Nanobody variants against the RRM domain of Drosophila nuclear RNA export factor 1

Target: WYQVTLQNAQIYEKETLLSALLAAMSPHVFIPQYWRVERNCVIFFTDDYEAAERIQHLGKNGHLPDGYRLMPRVRSGIPLV

Starting nanobody, numbered sequentially: QVQLVESGGGLVQTGDSLRLSCAASGRTSSIYLMGWFRQAPGKERELVAAIFVDSGNTYYADFAKGRFTISRDNAKNMLYLRMSSLKPEDTAVYYCAAYVVIPIGRGDNLLLYWGQGTQVTVSS

Backbone model:
């Protein structure tokens, strides 16, 4: 499993963040699991190595329409529910 | 539980149009996002289009833009994909999918439910 942390993303609706991720992963199928907000971060997990790798290298593609840059941090980890 | 049943697939010719339907049943109030995916033989399943239930906002893969239209009838819990100007490369099994939000502890789990798929074959 991989943990993805989106820094300073807590102010955005889940729909906004998920739309950006689906667009960046397209056409690759992507299933974020255990989605939650902790402090100022959005956190989710995936067991999909290709999705985790693409998220880690978003670069310019990680911008939202308002100019905010997604700041993903990806690490290996098991979901703690 | 969410159950998804696709229909409307078939054999068509290049340039034809086809409308796929997906009936959602069960605990459909938890559906956050619905979409169509496709899988050609020997390829990975890929996103075609998605629609958010509450906002109605849509997303399309690049190959679908201008040719495919996703829509949803909220009252009937029906999802549609209208495909026009079909090409042989659109040949695939098309799957309806639903992302369901399930609260767990202080967060949400996103679960993805799949239909059984409907075959679309586009002959040249």
């Amino acid at each position: 499993w991989y943990q993805v942390t989106l820094q300073n993303a807590q102010i955005y609706e889940k729909e906004t963040l998920l739309s950006a991720l689906l667009a960046a992963m397209s056409p690759h199928v992507f299933i974020p699991q255990y989605w939650r907000v902790e402090r100022n971060c959005v956190i989710f997990f995936t067991d999909d190595y290709e999705a985790a790798e693409r998220i880690q290298h978003l670069g310019k593609n990680g911008h939202l329409p308002d100019g905010y840059r997604l700041m993903p941090r990806v690490r290996s980890g098991i979901p703690l529910v | 539980q969410v159950q998804l049943v696709e229909s409307g697939g078939g054999l068509v010719q290049t340039g034809d149009s086809l409308r796929l339907s997906c009936a959602a049943s069960g605990r459909t109030s938890s559906i956050y996002l619905m979409g169509w995916f496709r899988q050609a033989p020997g390829k990975e399943r890929e996103l075609v289009a998605a629609i958010f239930v509450d906002s109605g906002n849509t997303y399309y893969a690049d190959f679908a833009k201008g040719r495919f239209t996703i829509s949803r009838d909220n009252a009937k819990n029906m999802l549609y994909l209208r495909m026009s100007s079909l090409k042989p490369e659109d040949t695939a099994v098309y799957y309806c999918a639903a992302y369901v939000v399930i609260p767990i502890g202080r967060g949400d789990n996103l679960l993805l439910y799949w239909g059984q798929g409907t075959q679309v074959t586009v002959s040249s």

All structures and binding effects described here come from prediction, and none has been measured.

1. How does the starting nanobody, our baseline, fare with threonine in place of Leu33, leucine in place of Phe52 and histidine in place of Leu112? Prediction: it is expected to bind more weakly. Leu33 only grazes the target, but Phe52 packs against target Glu15 and Ser19, and Leu112 against target Ile31. The variant has no reliable pose, so lost packing is only a possible cause.

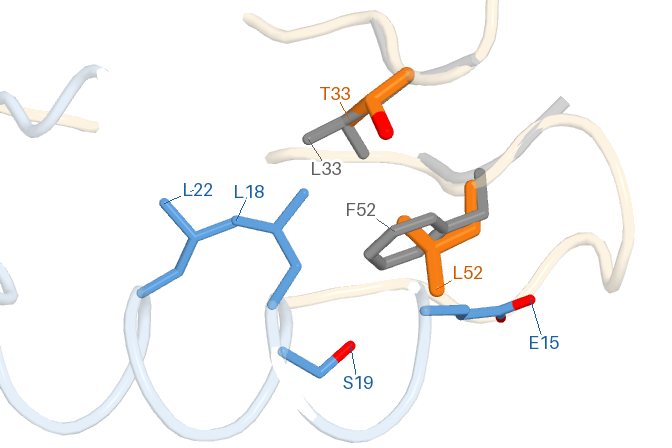
Binder Leu52 and Thr33, overlaid on the baseline pose near target Glu15, Leu18, Ser19 and Leu22, with old side chains gray, new ones orange and target residues blue. Here and below, any dashes link polar atoms that lie close in one sampled model; the text counts only contacts that most of the models share.

2. What about isoleucine in place of Phe52, arginine in place of Asn57 and asparagine in place of Asp108? Prediction: the variant is inferior by the score. In the baseline, Asn57 hydrogen-bonds to target Glu15, and Asp108 forms a salt bridge with target Lys14. Neutralizing Asp108 may contribute, but the pose is uncertain and no mutation is isolated.

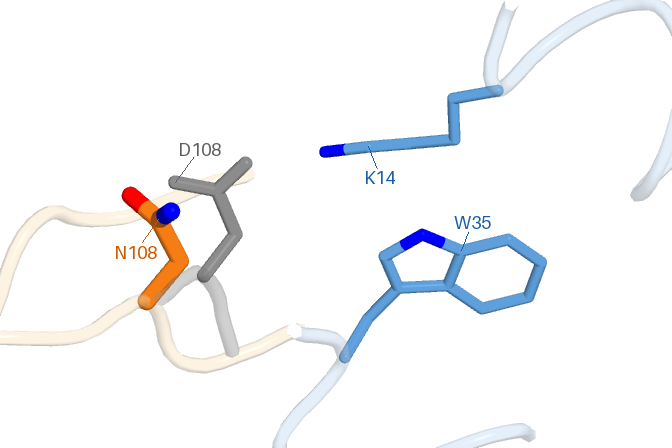
Asparagine in place of binder Asp108, overlaid on the baseline pose beside target Lys14 and Trp35.

3. What does asparagine do in place of Ile104, in CDR3? Prediction: the score is essentially unchanged. Isoleucine lies against target Tyr34 and Val81, whereas asparagine merely brushes Tyr34. Binder Arg106 gains hydrogen bonds with target Arg36 and Leu80, which may compensate. The baseline stays.

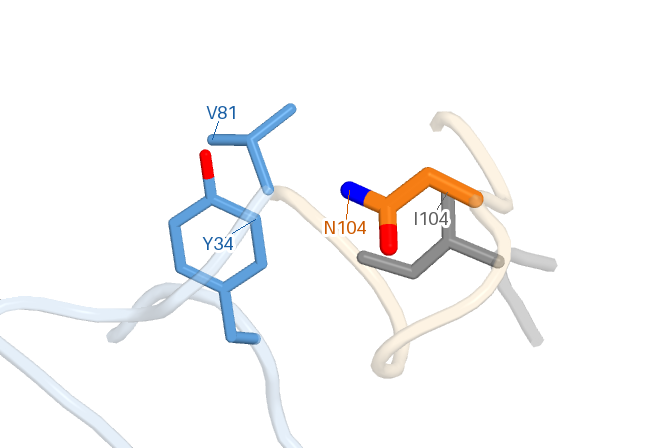
Asparagine in place of binder Ile104, with target Tyr34 and Val81.

4. How does arginine fare in place of Phe52, in CDR2? Prediction: it is expected to hurt. Although arginine could in principle pair with target Glu15, no dependable pose emerges. The flat ring probably covers this stretch of target helix better than a flexible, charged chain can.

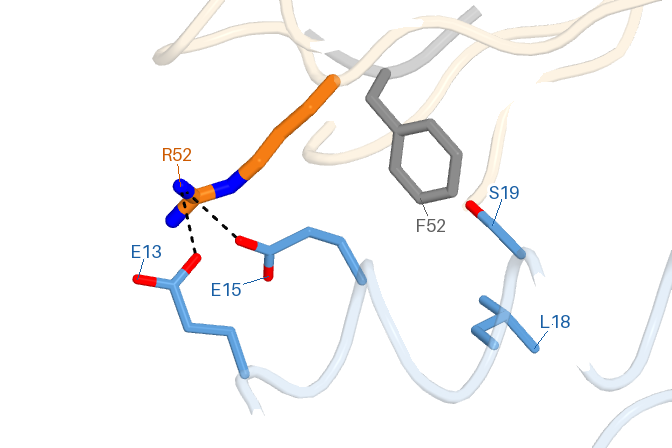
Arginine in place of binder Phe52, with target Glu13, Glu15, Leu18 and Ser19.

5. What happens with tyrosine in place of Ile104? Prediction: it scores about level with the baseline, which stays. The ring meets target Tyr34 and Val81, just as isoleucine does. With asparagine also tolerated, this position seems undemanding.

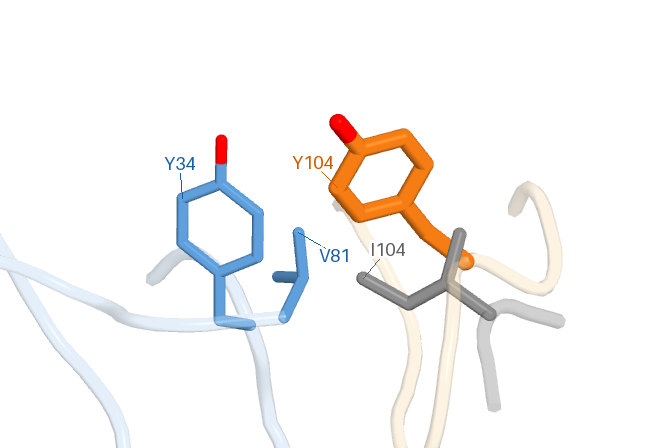
Tyrosine in place of binder Ile104, with target Tyr34 and Val81.

6. And arginine in place of Tyr32, in CDR1? Prediction: a weaker binder is expected. Tyrosine rests on target Lys14, Glu15 and Leu18 and hydrogen-bonds to the Glu15 backbone. Arginine gives no reliable pose, perhaps because it sacrifices ring packing and brings positive charge near Lys14.

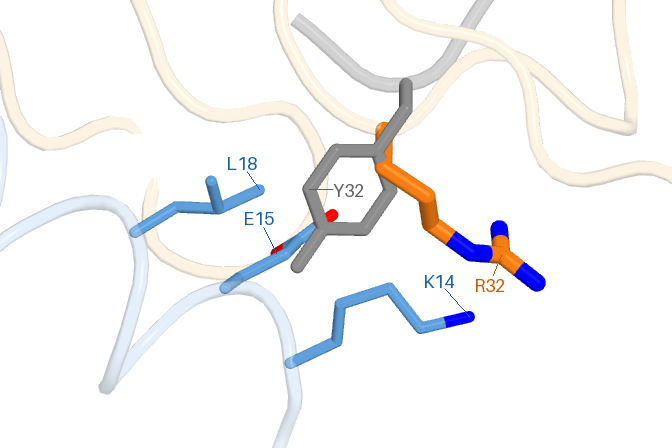
Arginine in place of binder Tyr32, with target Lys14, Glu15 and Leu18.

7. What follows from methionine in place of both Gly107 and Leu110, with valine in place of Leu112? Prediction: the variant is superior by the score. Glycine hardly touches the target, while Met107 packs against target Tyr34 and Arg36. Met110 adds target Ile31 to the existing Pro32 contact and Gln33 backbone hydrogen bond. Val112 keeps its contact with Ile31, though binder Ile104 loses its packing on Tyr34. Broader nonpolar coverage plausibly explains the gain, and all three mutations enter the baseline.

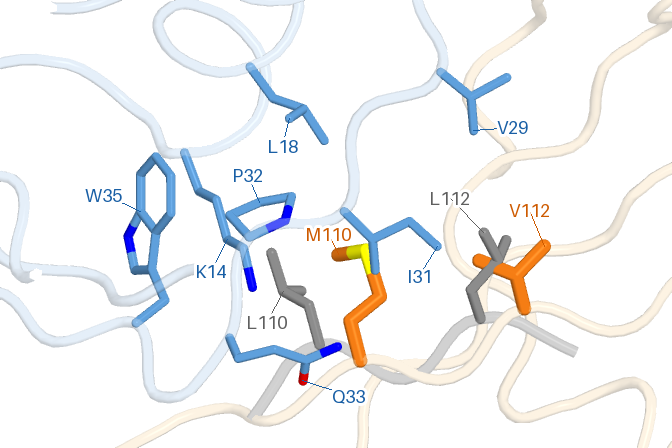
Binder Met110 and Val112 replacing leucines, with target residues including Val29, Ile31, Pro32 and Gln33.

8. How do asparagine in place of Ser55, lysine in place of Tyr59 and serine in place of Asp108 fare? Prediction: they are expected to hurt badly. The original residues bond to target Glu15, Ser26 and Lys14, respectively. The variant cannot be placed reliably, and disturbing three polar contacts at once may be why.

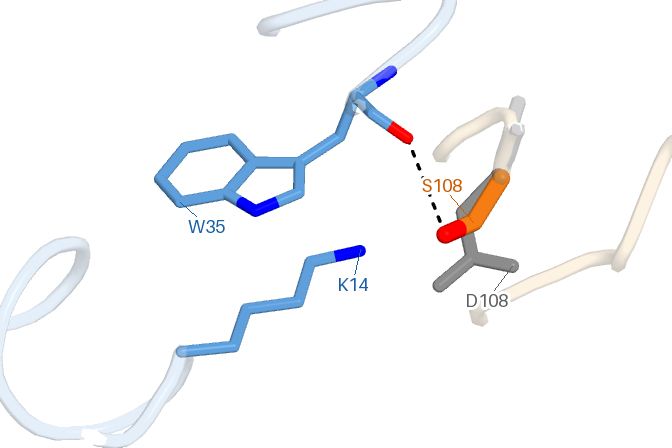
Serine in place of binder Asp108, with target Lys14 and Trp35.

9. What about glycine in place of Ser55, glutamate in place of Asp108 and arginine in place of Asn109? Prediction: the variant is far inferior by the score. Its pose is unresolved. Glycine lacks the hydroxyl that bonds to target Glu15, and glutamate holds its charge farther out than the aspartate paired with target Lys14. Asn109 has little contact to lose, but any of the three could be responsible.

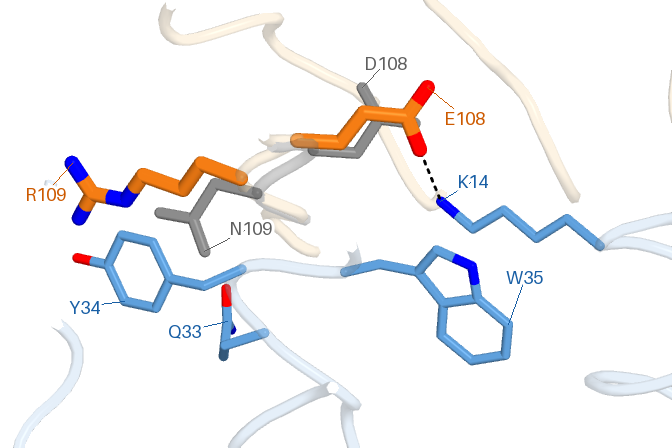
Binder Glu108 and Arg109 replacing Asp108 and Asn109, with target Lys14, Gln33, Tyr34 and Trp35.

10. What comes of lysine in place of Tyr32, isoleucine in place of Leu33 and phenylalanine in place of Ser55? Prediction: much weaker binding is expected. Leu33 only skims target Leu18 and Leu22, but Tyr32 and Ser55 both hydrogen-bond to target Glu15. Losing those bonds is a plausible cause, though no trustworthy pose confirms it.

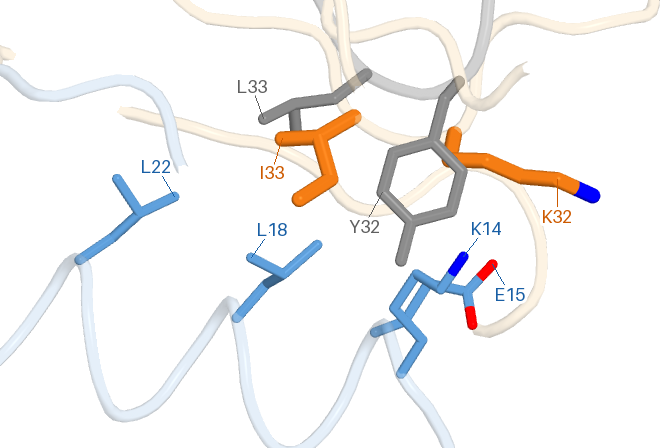
Binder Lys32 and Ile33 replacing Tyr32 and Leu33, with target Lys14, Glu15, Leu18 and Leu22.

11. How does glutamate alone fare in place of Ser55? Prediction: it is expected to hurt. Serine donates a hydrogen bond to target Glu15, whereas glutamate would set one negative charge against another. The pose is uncertain, but the setbacks in every variant replacing Ser55 suggest a preference for a small donor.

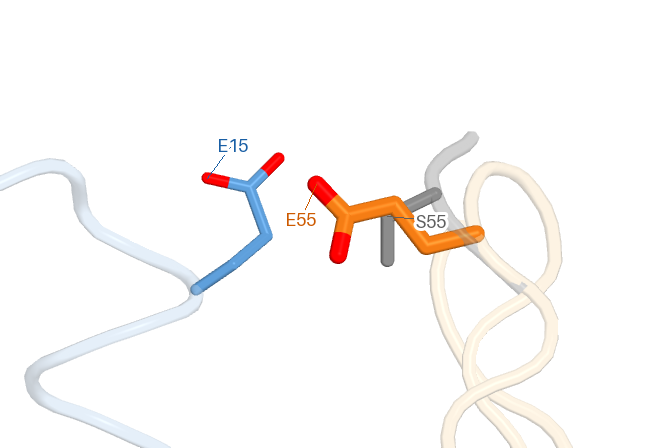
Glutamate in place of binder Ser55, with target Glu15.

12. What about glutamine in place of Tyr32, phenylalanine in place of Tyr99 and lysine in place of Arg106? Prediction: the variant is inferior by the score. Gln32 still touches target Lys14 but loses the Leu18 packing and the hydrogen bond to the Glu15 backbone. Phe99 sits more closely against target Ile31, and Lys106 remains peripheral. The loss at binder position 32 is the likeliest explanation.

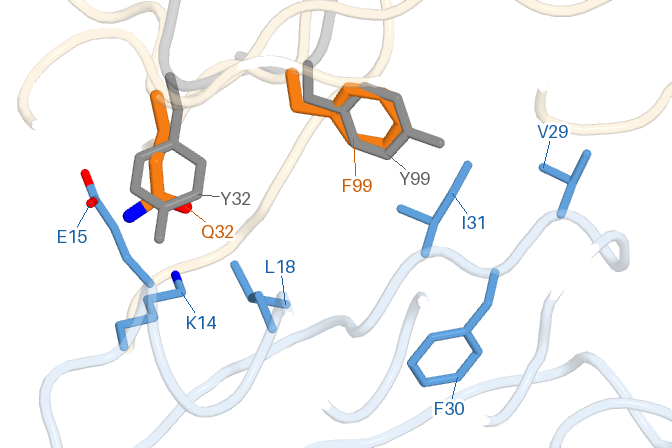
Binder Gln32 and Phe99 replacing tyrosines, with target Lys14, Glu15, Leu18, Val29, Phe30 and Ile31.

13. What happens with arginine in place of Tyr32, serine in place of Tyr59 and phenylalanine in place of Tyr99? Prediction: a far weaker binder is expected. No convincing pose is found. Arg32 is already unfavorable alone in the starting design, and serine may be too short to replace the packing of Tyr59 on target Ala23 and Ser26.

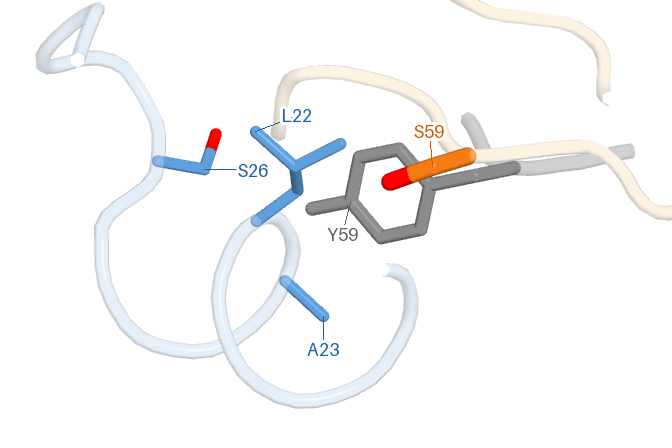
Serine in place of binder Tyr59, with target Leu22, Ala23 and Ser26.

14. How do glycine in place of Phe52, isoleucine in place of Arg106 and tyrosine in place of Val112 fare? Prediction: they are expected to hurt greatly. Arg106 makes little contact, but glycine strips away the ring covering target Glu15 and Ser19, and tyrosine might crowd target Ile31. Without a reliable pose, both explanations are tentative.

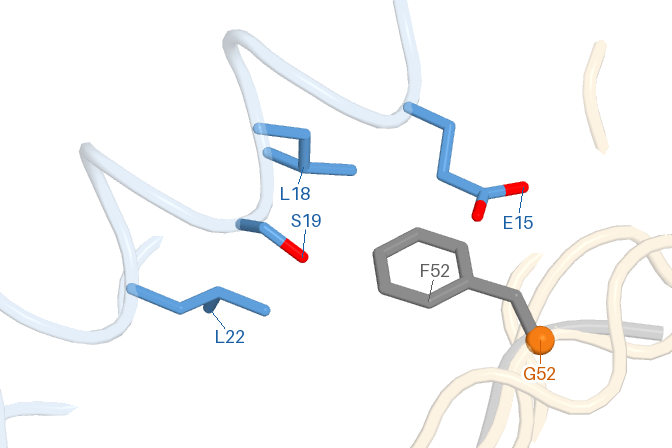
Glycine in place of binder Phe52, overlaid on the baseline pose near target Glu15, Leu18, Ser19 and Leu22.

15. What about leucine in place of both Tyr59 and Ile104, with serine in place of Leu111? Prediction: the variant is far superior by the score. Leu59 gives up the hydrogen bond to target Ser26 and packs against target Leu22 and Ala23, a nonpolar patch suited to leucine. Leu104 settles against target Tyr34, while binder position 111 makes no steady contact either way. The mutations are not tested separately, and all three join the baseline.

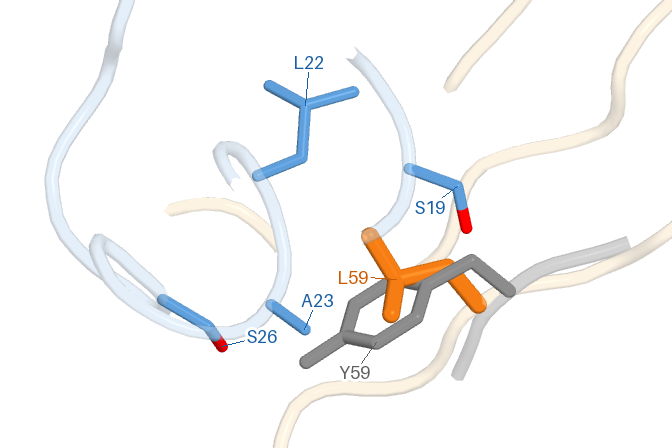
Leucine in place of binder Tyr59, with target Ser19, Leu22, Ala23 and Ser26.

16. What does valine do in place of Asn109? Prediction: it is expected to help. In the current baseline, asparagine packs against target Tyr34 and hydrogen-bonds to its backbone. Valine keeps only the packing, while binder Met107 gains target Val81 and binder Leu104 loses its hold on Tyr34. A nonpolar neighbor may suit that ring, though the contacts do not fully explain the gain. Valine is kept.

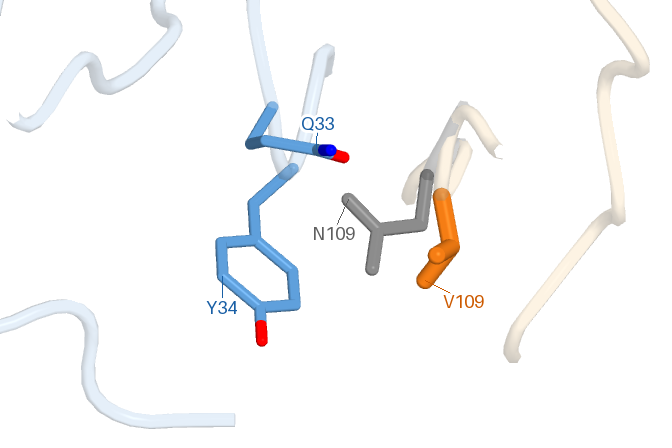
Valine in place of binder Asn109, with target Gln33 and Tyr34.

The best design carries Leu59, Leu104, Met107, Val109, Met110, Ser111 and Val112. It has a confidently modelled interface and is expected to be a much stronger binder than the start.

Final nanobody: QVQLVESGGGLVQTGDSLRLSCAASGRTSSIYLMGWFRQAPGKERELVAAIFVDSGNTLYADFAKGRFTISRDNAKNMLYLRMSSLKPEDTAVYYCAAYVVIPLGRMDVMSVYWGQGTQVTVSS

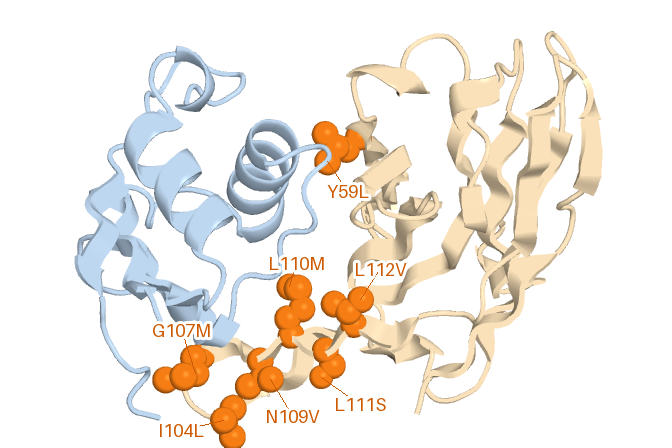
The final complex, with the target pale blue, the binder pale orange and side chains that differ from the start as orange spheres.

What does this target want from a binder? Along its helix, the predictions favor aromatic rings at binder positions 32 and 52 and a small hydrogen-bond donor at 55, joined by Asn57 at target Glu15. The best design also keeps Asp108 paired with target Lys14 and places Leu59 against target Leu22 and Ala23.

Over target Ile31, Tyr34 and Val81, the predictions favor nonpolar CDR3 side chains: valine at 109 and, as a group, methionines at 107 and 110 with valine at 112. Backbone hydrogen bonds from binder positions 108 and 110 run along the target strand, while binder framework residues, including Phe37 and Leu47, meet target Pro27 and Val29. Binder position 104 appears flexible in what it accepts.

The predictions argue against arginine at binder positions 32 or 52 and glutamate at 55. Replacing Asp108 also looks risky, although that evidence comes only from combined mutations.